The target is a DUF5615 domain-containing protein.

Target sequence: MRVFLDACIDPRVSEAFSDHEVRTAVELGWQRLKDNALVALLQDQFDVLVTADQGFEHQQNLKTLRFGLLILHVQRNKVEFYRPLFGQMQAAVAQVKPGEVIHIYGTSGAPGIMRRA

Starting binder, a nanobody (numbered sequentially, not by an antibody scheme): QVQLQESGGGLVQAGGSLRLSCAASGTTLSRNTNGWYRQAPGKEREFVATILSSGKIYYADSVKGRFTISRDNAKNTVYLQMNSLKPEDTAVYYCAVLDSRRPGYMYWGQGTQVTVSS

Predicted complex (target, then binder):
Amino acid sequence: MRVFLDACIDPRVSEAFSDHEVRTAVELGWQRLKDNALVALLQDQFDVLVTADQGFEHQQNLKTLRFGLLILHVQRNKVEFYRPLFGQMQAAVAQVKPGEVIHIYGTSGAPGIMRRA
Amino acid sequence: QVQLQESGGGLVQAGGSLRLSCAASGTTLSRNTNGWYRQAPGKEREFVATILSSGKIYYADSVKGRFTISRDNAKNTVYLQMNSLKPEDTAVYYCAVLDSRRPGYMYWGQGTQVTVSS
Repeated sequence: MRVFLDACIDPRVSEAFSDHEVRTAVELGWQRLKDNALVALLQDQFDVLVTADQGFEHQQNLKTLRFGLLILHVQRNKVEFYRPLFGQMQAAVAQVKPGEVIHIYGTSGAPGIMRRA
Repeated sequence: QVQLQESGGGLVQAGGSLRLSCAASGTTLSRNTNGWYRQAPGKEREFVATILSSGKIYYADSVKGRFTISRDNAKNTVYLQMNSLKPEDTAVYYCAVLDSRRPGYMYWGQGTQVTVSS
């Protein structure tokens, strides 16, 4: 899978996806793109967008997306809050379909919760 | 091998214009996504403009209305017309291509310096 990590995600989260091709927004110079331009550039280049921006889901026509969306909900944007969720993130990337959204919720000291939309 | 060569940079006074060119070999620009990025000293490389294979165009807000990206398919060349230049536009400008044969991988040129004096 070709995985794109949005600028709002700690780039060390790429560790969860070692079996995939991972790119970050900063690596590509896309960190300040507006959502419409970002979506246009992601089409046909990536299979999954990983973000912490919940607004992305509600502002996009999901039916037109040719990639899956993984939204991470953590207390702080630090890799230690994502690491307990790496297993769920790996499972979600493997199964998310174009236009589909998977939410992963982190809680301190407890297993994460994965929810399809 | 994909190769990108930028040209047209230089020193220009504020309010002036420059036209950048990027000649490509080893890729067909009209079949791929191409664009311009820039990096000022001490800053991260940032998006300026892109033209998709469909011909759809996007600009960074900071350059919208002043810069125009275009492509000459016969010459396999992408251009950036920069008008109403400001000192804040001073940077190294890079041509870039996302080639569909290697999705998610960005090919970069060597860059051309643009310096806008007040």

All structures and outcomes described here are computed predictions that have not been checked by measurement.

## Variant 1: positions 58, 98 and 103

If binder tyrosine 58 were changed to arginine, leucine 98 to tyrosine and proline 103 to lysine, binding would probably be severely compromised. In the starting design, Tyr58 in CDR2 rests against target Asn36, Ala37 and Ala40. In CDR3, Leu98 meets target Trp30 and Gln45, and Pro103 meets target Arg2. The variant cannot be placed reliably, so the loss cannot be traced to any one site. The starting design remains the parent, the design on which further substitutions are made.

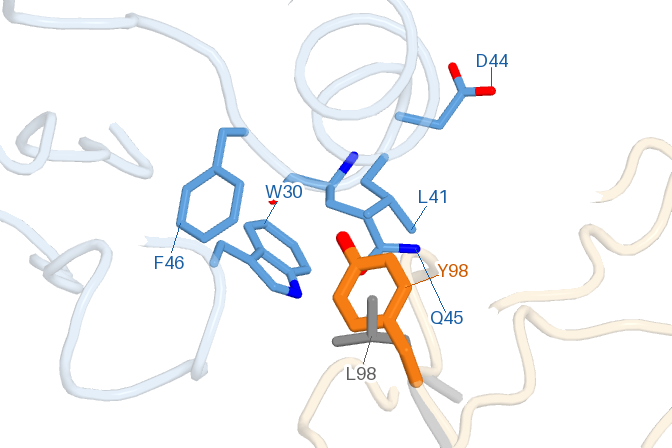
Leucine 98 to tyrosine, overlaid on the parent's pose near target Trp30 and Gln45, with the old side chain gray, the new one orange and target residues blue. In every panel, a dashed line is a polar contact in that particular model; the text counts only contacts that most of the models share.

## Variant 2: positions 104 and 105

Following substitution of glycine 104 to aspartate and tyrosine 105 to glutamine, predicted binding is greatly reduced. The parent's Gly104 backbone hydrogen-bonds to target Arg23 and Gln45, while Tyr105 only grazes Arg23. No dependable binding mode emerges for the variant. A side chain at 104 may disturb the close backbone approach, although its effect is not isolated here.

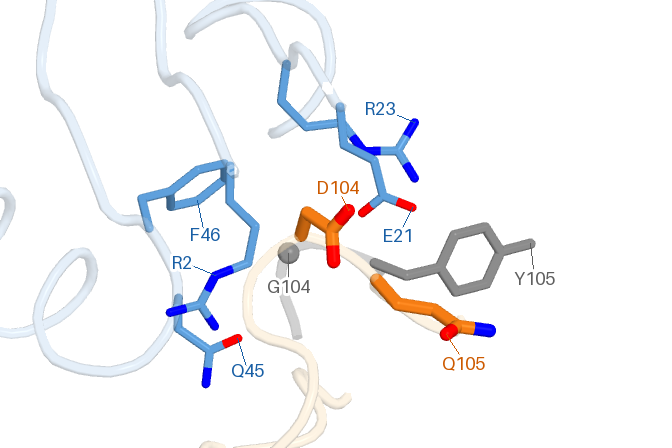
Glycine 104 to aspartate and tyrosine 105 to glutamine, overlaid on the parent's pose near target Arg23 and Gln45.

## Variant 3: positions 58, 98 and 103

With tyrosine 58 changed to tryptophan, leucine 98 to phenylalanine and proline 103 to alanine, the modelled complex seems much more loosely bound. Its geometry is uncertain. Unlike variant 1, this set adds no charge, which suggests that shape matters too: larger rings may fit poorly against target Ala37, Ala40 and Trp30, and alanine lacks the proline ring that meets target Arg2.

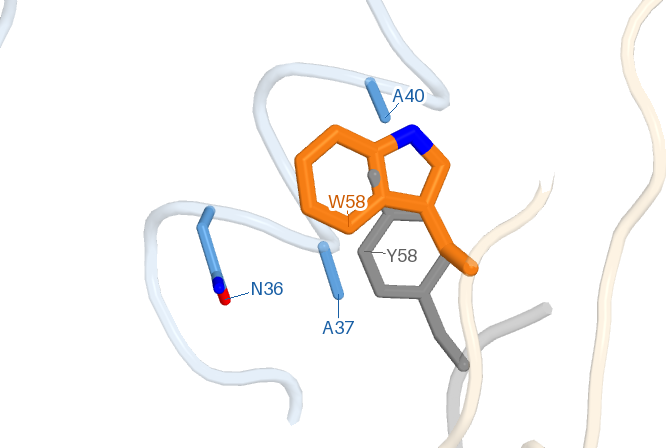
Tyrosine 58 to tryptophan beside target Asn36, Ala37 and Ala40.

## Variant 4: position 105

Tyrosine 105 to threonine is predicted to be strongly affinity-reducing. The parent's tyrosine makes only marginal contact with target Arg23, yet the variant has no well-defined position on the target. The contacts do not explain so large a loss, and the starting design remains the parent.

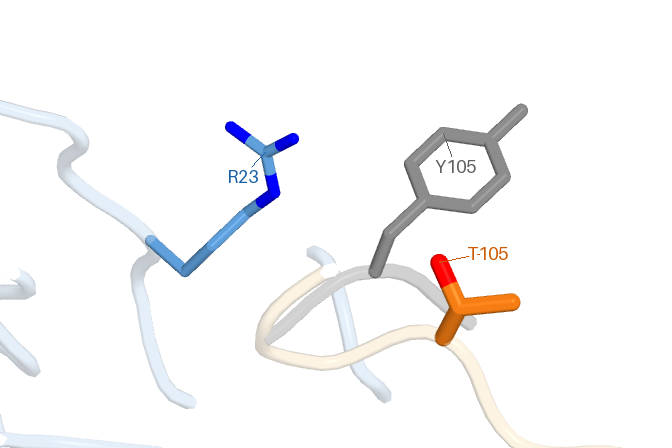
Tyrosine 105 to threonine beside target Arg23.

## Variant 5: positions 28, 105 and 106

With threonine 28 changed to lysine, tyrosine 105 to threonine and methionine 106 to glutamine, the binder's predicted affinity rises. Met106 lies against target Trp30, whereas Gln106 hydrogen-bonds to the backbone of target Leu28, an interaction suited to its amide. Binder residue 28, in CDR1, has no persistent contact before or after, and Thr105 only brushes target Arg23.

The new hydrogen bond is a plausible contributor, but no variant isolates it. Thr105 is unfavorable alone in variant 4, so its effect appears to depend on, or be outweighed by, the other substitutions. All three are carried forward.

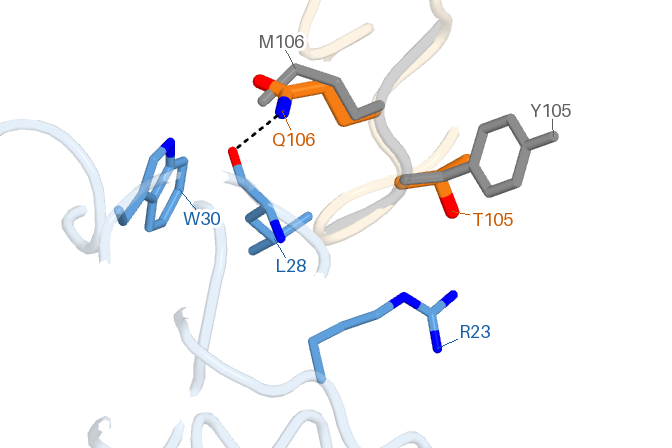
Methionine 106 to glutamine and tyrosine 105 to threonine, with target Arg23, Leu28 and Trp30.

## Variant 6: positions 104 and 106

If glycine 104 were changed to alanine and glutamine 106 to glutamate, binding would probably be far weaker than in the new parent. There, Gly104 bonds through its backbone to target Arg23 and Gln45, and Gln106 to the backbone of target Leu28. The variant yields no trustworthy arrangement. Alanine restricts the backbone more than glycine, and charged glutamate lacks glutamine's hydrogen-bond donor, so either could be responsible.

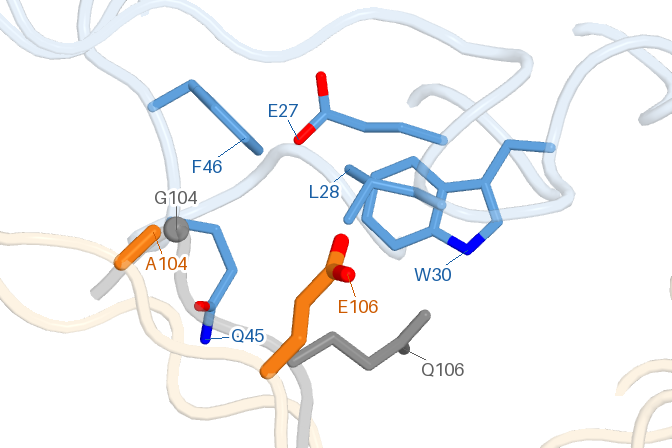
Glutamine 106 to glutamate and glycine 104 to alanine, overlaid on the parent's pose near target Glu27, Leu28 and Gln45.

## Variant 7: position 34

Following substitution of asparagine 34 to proline, predicted binding is enhanced. Neither residue at this CDR1 position makes a lasting contact with the target, so the contacts offer no explanation. Proline limits backbone flexibility and might help the binder hold a suitable shape. Pro34 joins the parent.

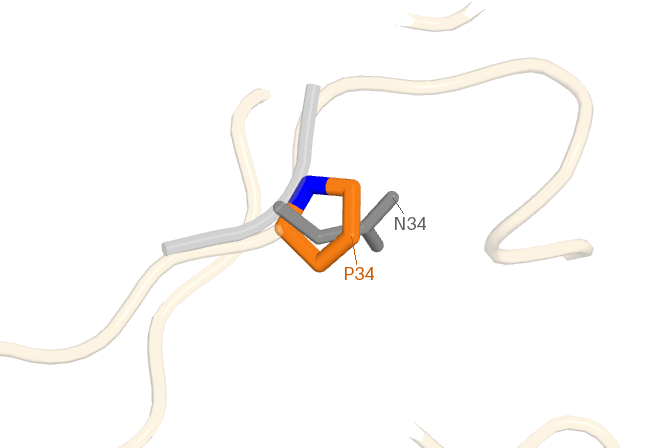
Asparagine 34 to proline, with no target residue near enough to be drawn.

## Variant 8: positions 31 and 58

With arginine 31 changed to isoleucine and tyrosine 58 to phenylalanine, the modelled complex seems more tightly bound. Phe58 keeps the contacts with target Asn36, Ala37 and Ala40, suggesting that this largely nonpolar helical patch has no need of the tyrosine hydroxyl. Binder residue 31 has no stable target contact in either form. Elsewhere, the backbone of binder Asp99 gains a hydrogen bond to target Gln45. The benefit cannot be assigned to either substitution alone, and both are carried forward.

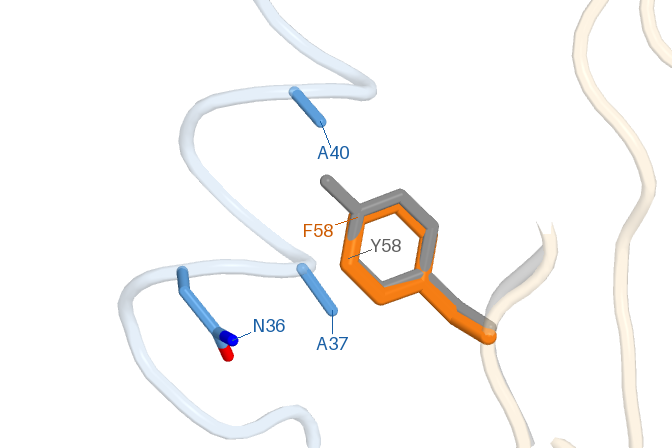
Tyrosine 58 to phenylalanine beside target Asn36, Ala37 and Ala40.

## Variant 9: positions 52 and 98

Leucine 52 to phenylalanine, combined with leucine 98 to tyrosine, is computed to be strongly affinity-reducing. In the parent, Leu52 in CDR2 skims target Ala40 and Leu41, while Leu98 sits against target Trp30 and Gln45. The variant's placement is unresolved. As in variants 1 and 3, an aromatic ring at 98 may be too bulky, although other substitutions accompany it each time. The parent is kept.

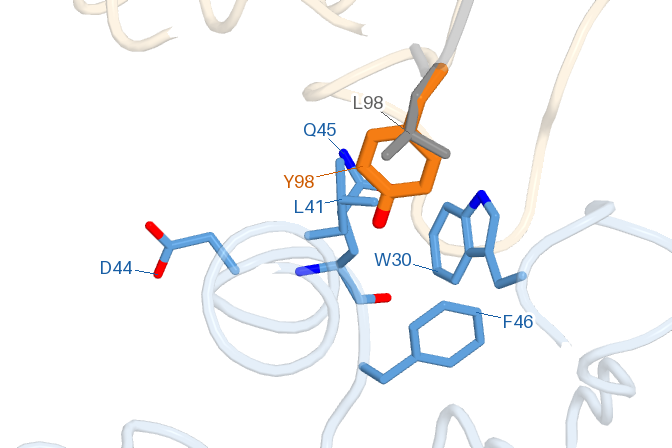
Leucine 98 to tyrosine, overlaid on the parent's pose near target Trp30, Leu41 and Gln45.

## Variant 10: position 100

With serine 100 changed to isoleucine, the binder's predicted affinity falls sharply. Both side chains make only slight contact with target Gln45, but neighboring binder Asp99 loses its backbone hydrogen bond to that residue. The larger, branched side chain may shift this stretch of CDR3 without adding useful packing. Ser100 is retained.

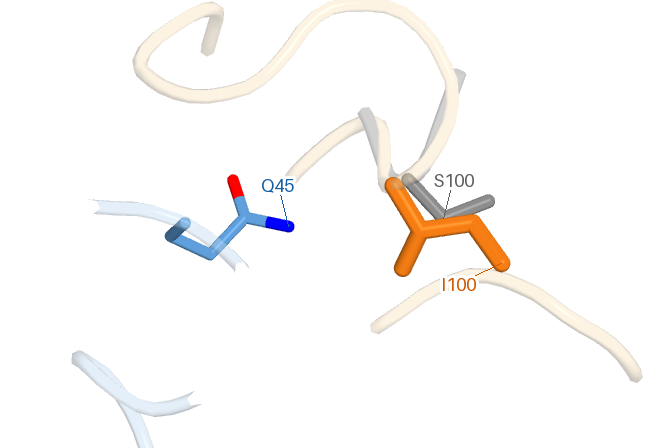
Serine 100 to isoleucine beside target Gln45.

## Variant 11: position 58

If phenylalanine 58 were changed to leucine, binding would probably be heavily compromised. The ring spans target Asn36, Ala37 and Ala40, whereas leucine reaches only Ala37. Binder Leu52 gains packing against target Leu41, but the bond from binder Asp99 to target Gln45 disappears. Hydrophobicity alone appears insufficient here, perhaps because a flat ring covers the helix better. Phe58 stays.

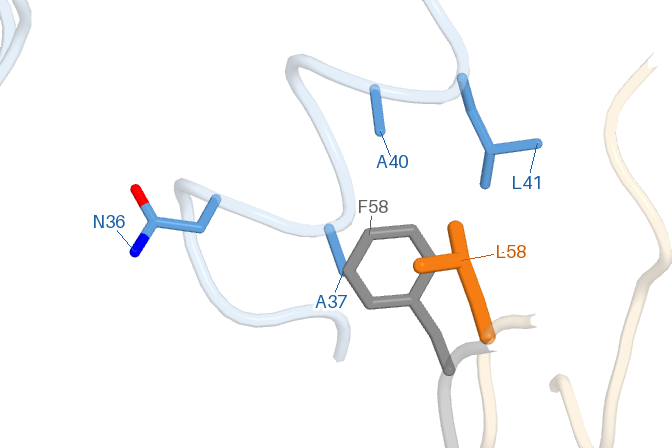
Phenylalanine 58 to leucine, with target Asn36, Ala37, Ala40 and Leu41.

## Variant 12: positions 58, 98 and 103

Following substitution of phenylalanine 58 to lysine, leucine 98 to glycine and proline 103 to serine, expected binding is greatly reduced. No reliable complex is obtained. The variant replaces the ring lying on target Asn36, Ala37 and Ala40, deletes the side chain meeting target Trp30, and removes the proline against target Arg2 and Gln45. Lost nonpolar packing is a likely cause, though the separate effects are unknown.

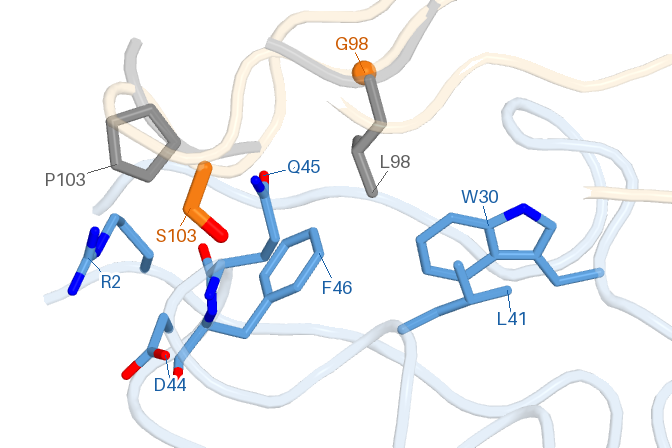
Proline 103 to serine and leucine 98 to glycine, overlaid on the parent's pose near target Arg2, Trp30 and Gln45.

## Variant 13: positions 52, 58 and 105

With leucine 52 changed to methionine, phenylalanine 58 to tryptophan and threonine 105 to tryptophan, the modelled complex seems far more loosely bound. Of the parent's three residues, only Phe58 lies firmly on the target. Leu52 grazes target Ala40 and Leu41, and Thr105 grazes target Arg23 and Gln45. The added bulk may be hard to accommodate, but the variant's geometry is too uncertain to show where.

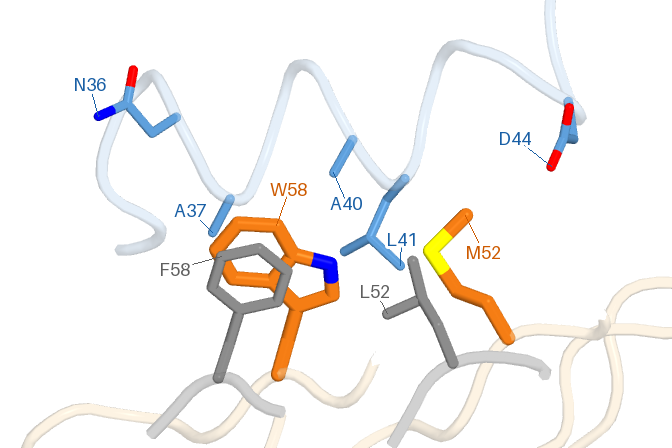
Phenylalanine 58 to tryptophan and leucine 52 to methionine, near target Asn36, Ala37, Ala40 and Leu41.

## Variant 14: position 104

Glycine 104 to glutamine is predicted to be strongly affinity-reducing. Gln104 keeps the backbone hydrogen bond to target Arg23 and adds one to Glu21. It also bonds to the backbone of target Gln45 and rests against Phe46. Elsewhere, binder Thr33 gains a hydrogen bond to target Gln45, and binder Glu44 gains one to target Gln31 plus a salt bridge with Arg32.

However, binder Phe47 loses its backbone pairing with target Gly29, Phe58 its contact with target Asn36, and Asp99 its bond to target Gln45. Making room for a side chain seems to shift the binder, and the new contacts apparently do not compensate. Gly104 is retained.

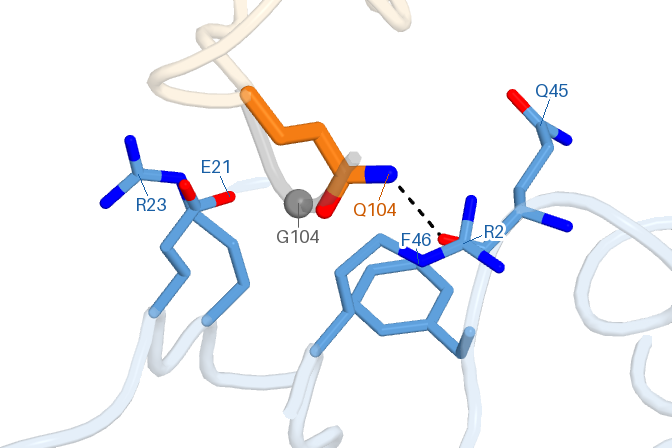
Glycine 104 to glutamine, with the parent overlaid on the variant's pose near target Glu21, Arg23, Gln45 and Phe46.

## Variant 15: position 58

With phenylalanine 58 changed to tryptophan, the binder's computed affinity falls steeply. Tryptophan meets the same target residues, Asn36, Ala37 and Ala40, so the contacts do not account for the loss. Taken with variant 11, the result suggests that this site prefers a single six-membered ring to either a larger or a smaller hydrophobic group. The parent is unchanged.

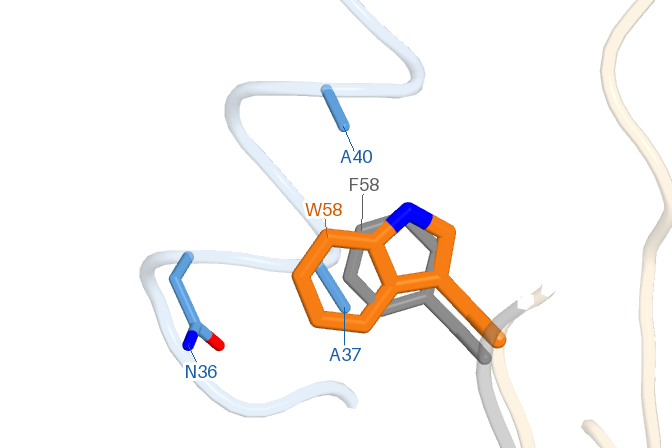
Phenylalanine 58 to tryptophan beside target Asn36, Ala37 and Ala40.

## Variant 16: positions 58 and 98

If phenylalanine 58 were changed to serine and leucine 98 to histidine, binding would probably be much weaker. The variant finds no convincing position on the target. Serine is presumably too small to cover target Asn36, Ala37 and Ala40, and polar histidine may replace leucine poorly against target Trp30 and Gln45. The two effects cannot be separated.

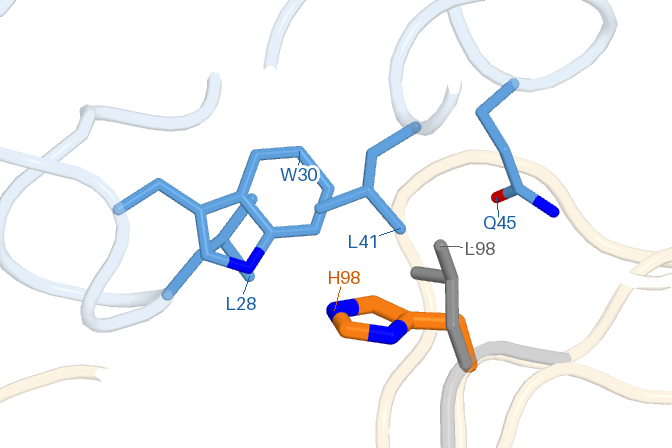
Leucine 98 to histidine, overlaid on the parent's pose near target Leu28, Trp30, Leu41 and Gln45.

## Variant 17: positions 52 and 58

Following substitution of leucine 52 to valine and phenylalanine 58 to valine, predicted binding is greatly reduced. In the parent, both residues face the target helix bearing Ala37, Ala40 and Leu41. The shorter valines may fail to reach it, although the variant's contacts cannot be assigned reliably. Neither substitution is kept.

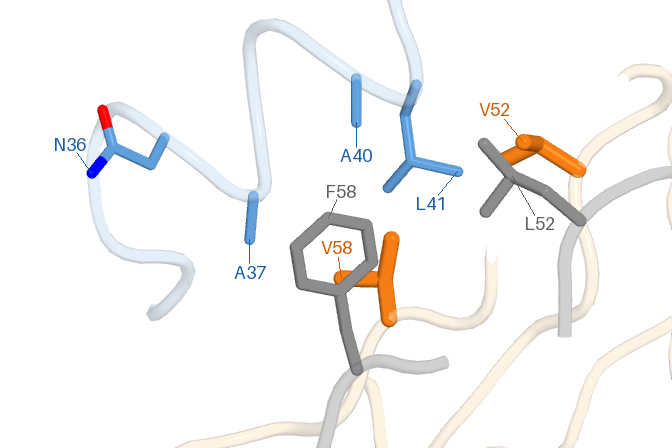
Phenylalanine 58 to valine and leucine 52 to valine, with target Asn36, Ala37, Ala40 and Leu41.

## Final design and target preferences

The best design is variant 8, which is predicted to bind far better than the start and has a confidently modelled interface. It carries threonine 28 to lysine, arginine 31 to isoleucine, asparagine 34 to proline, tyrosine 58 to phenylalanine, tyrosine 105 to threonine and methionine 106 to glutamine.

Final sequence: QVQLQESGGGLVQAGGSLRLSCAASGTKLSINTPGWYRQAPGKEREFVATILSSGKIFYADSVKGRFTISRDNAKNTVYLQMNSLKPEDTAVYYCAVLDSRRPGTQYWGQGTQVTVSS

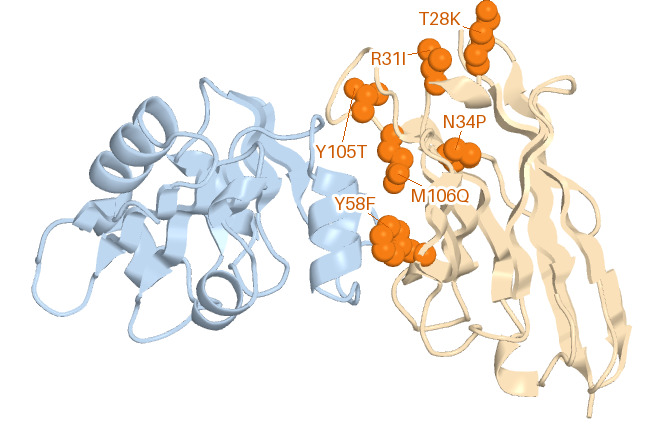
The final complex, with the target pale blue, the binder pale orange and side chains that differ from the start as orange spheres.

Much of the modelled interface comes from framework residues, for which no alternatives are tested. Binder Tyr37 lies against target Gly29 and Trp30 and hydrogen-bonds to the latter. Phe47 pairs its backbone with target Gly29 and contacts Leu33, and the Arg45 backbone bonds to target Gln31. Asp61 forms a salt bridge with target Lys34, and Trp108 rests on target Leu28.

In the binder's loops, the predictions favor phenylalanine at 58 across target Asn36, Ala37 and Ala40, and glycine at 104 for backbone bonds to target Arg23 and Gln45. They also favor serine over isoleucine at 100, beside the bond from Asp99 to target Gln45. On the weaker evidence of combined substitutions, they favor leucine at 98 against target Trp30, proline at 103 against target Arg2, and a neutral amide at 106 for the backbone of target Leu28. Proline at 34 helps without any lasting target contact.

The predictions argue against larger or nonaromatic residues at 58, adding a side chain at 104 and, less certainly, aromatic residues or glycine at 98. They favor preserving the existing close packing and backbone hydrogen bonds over adding contacts that displace them.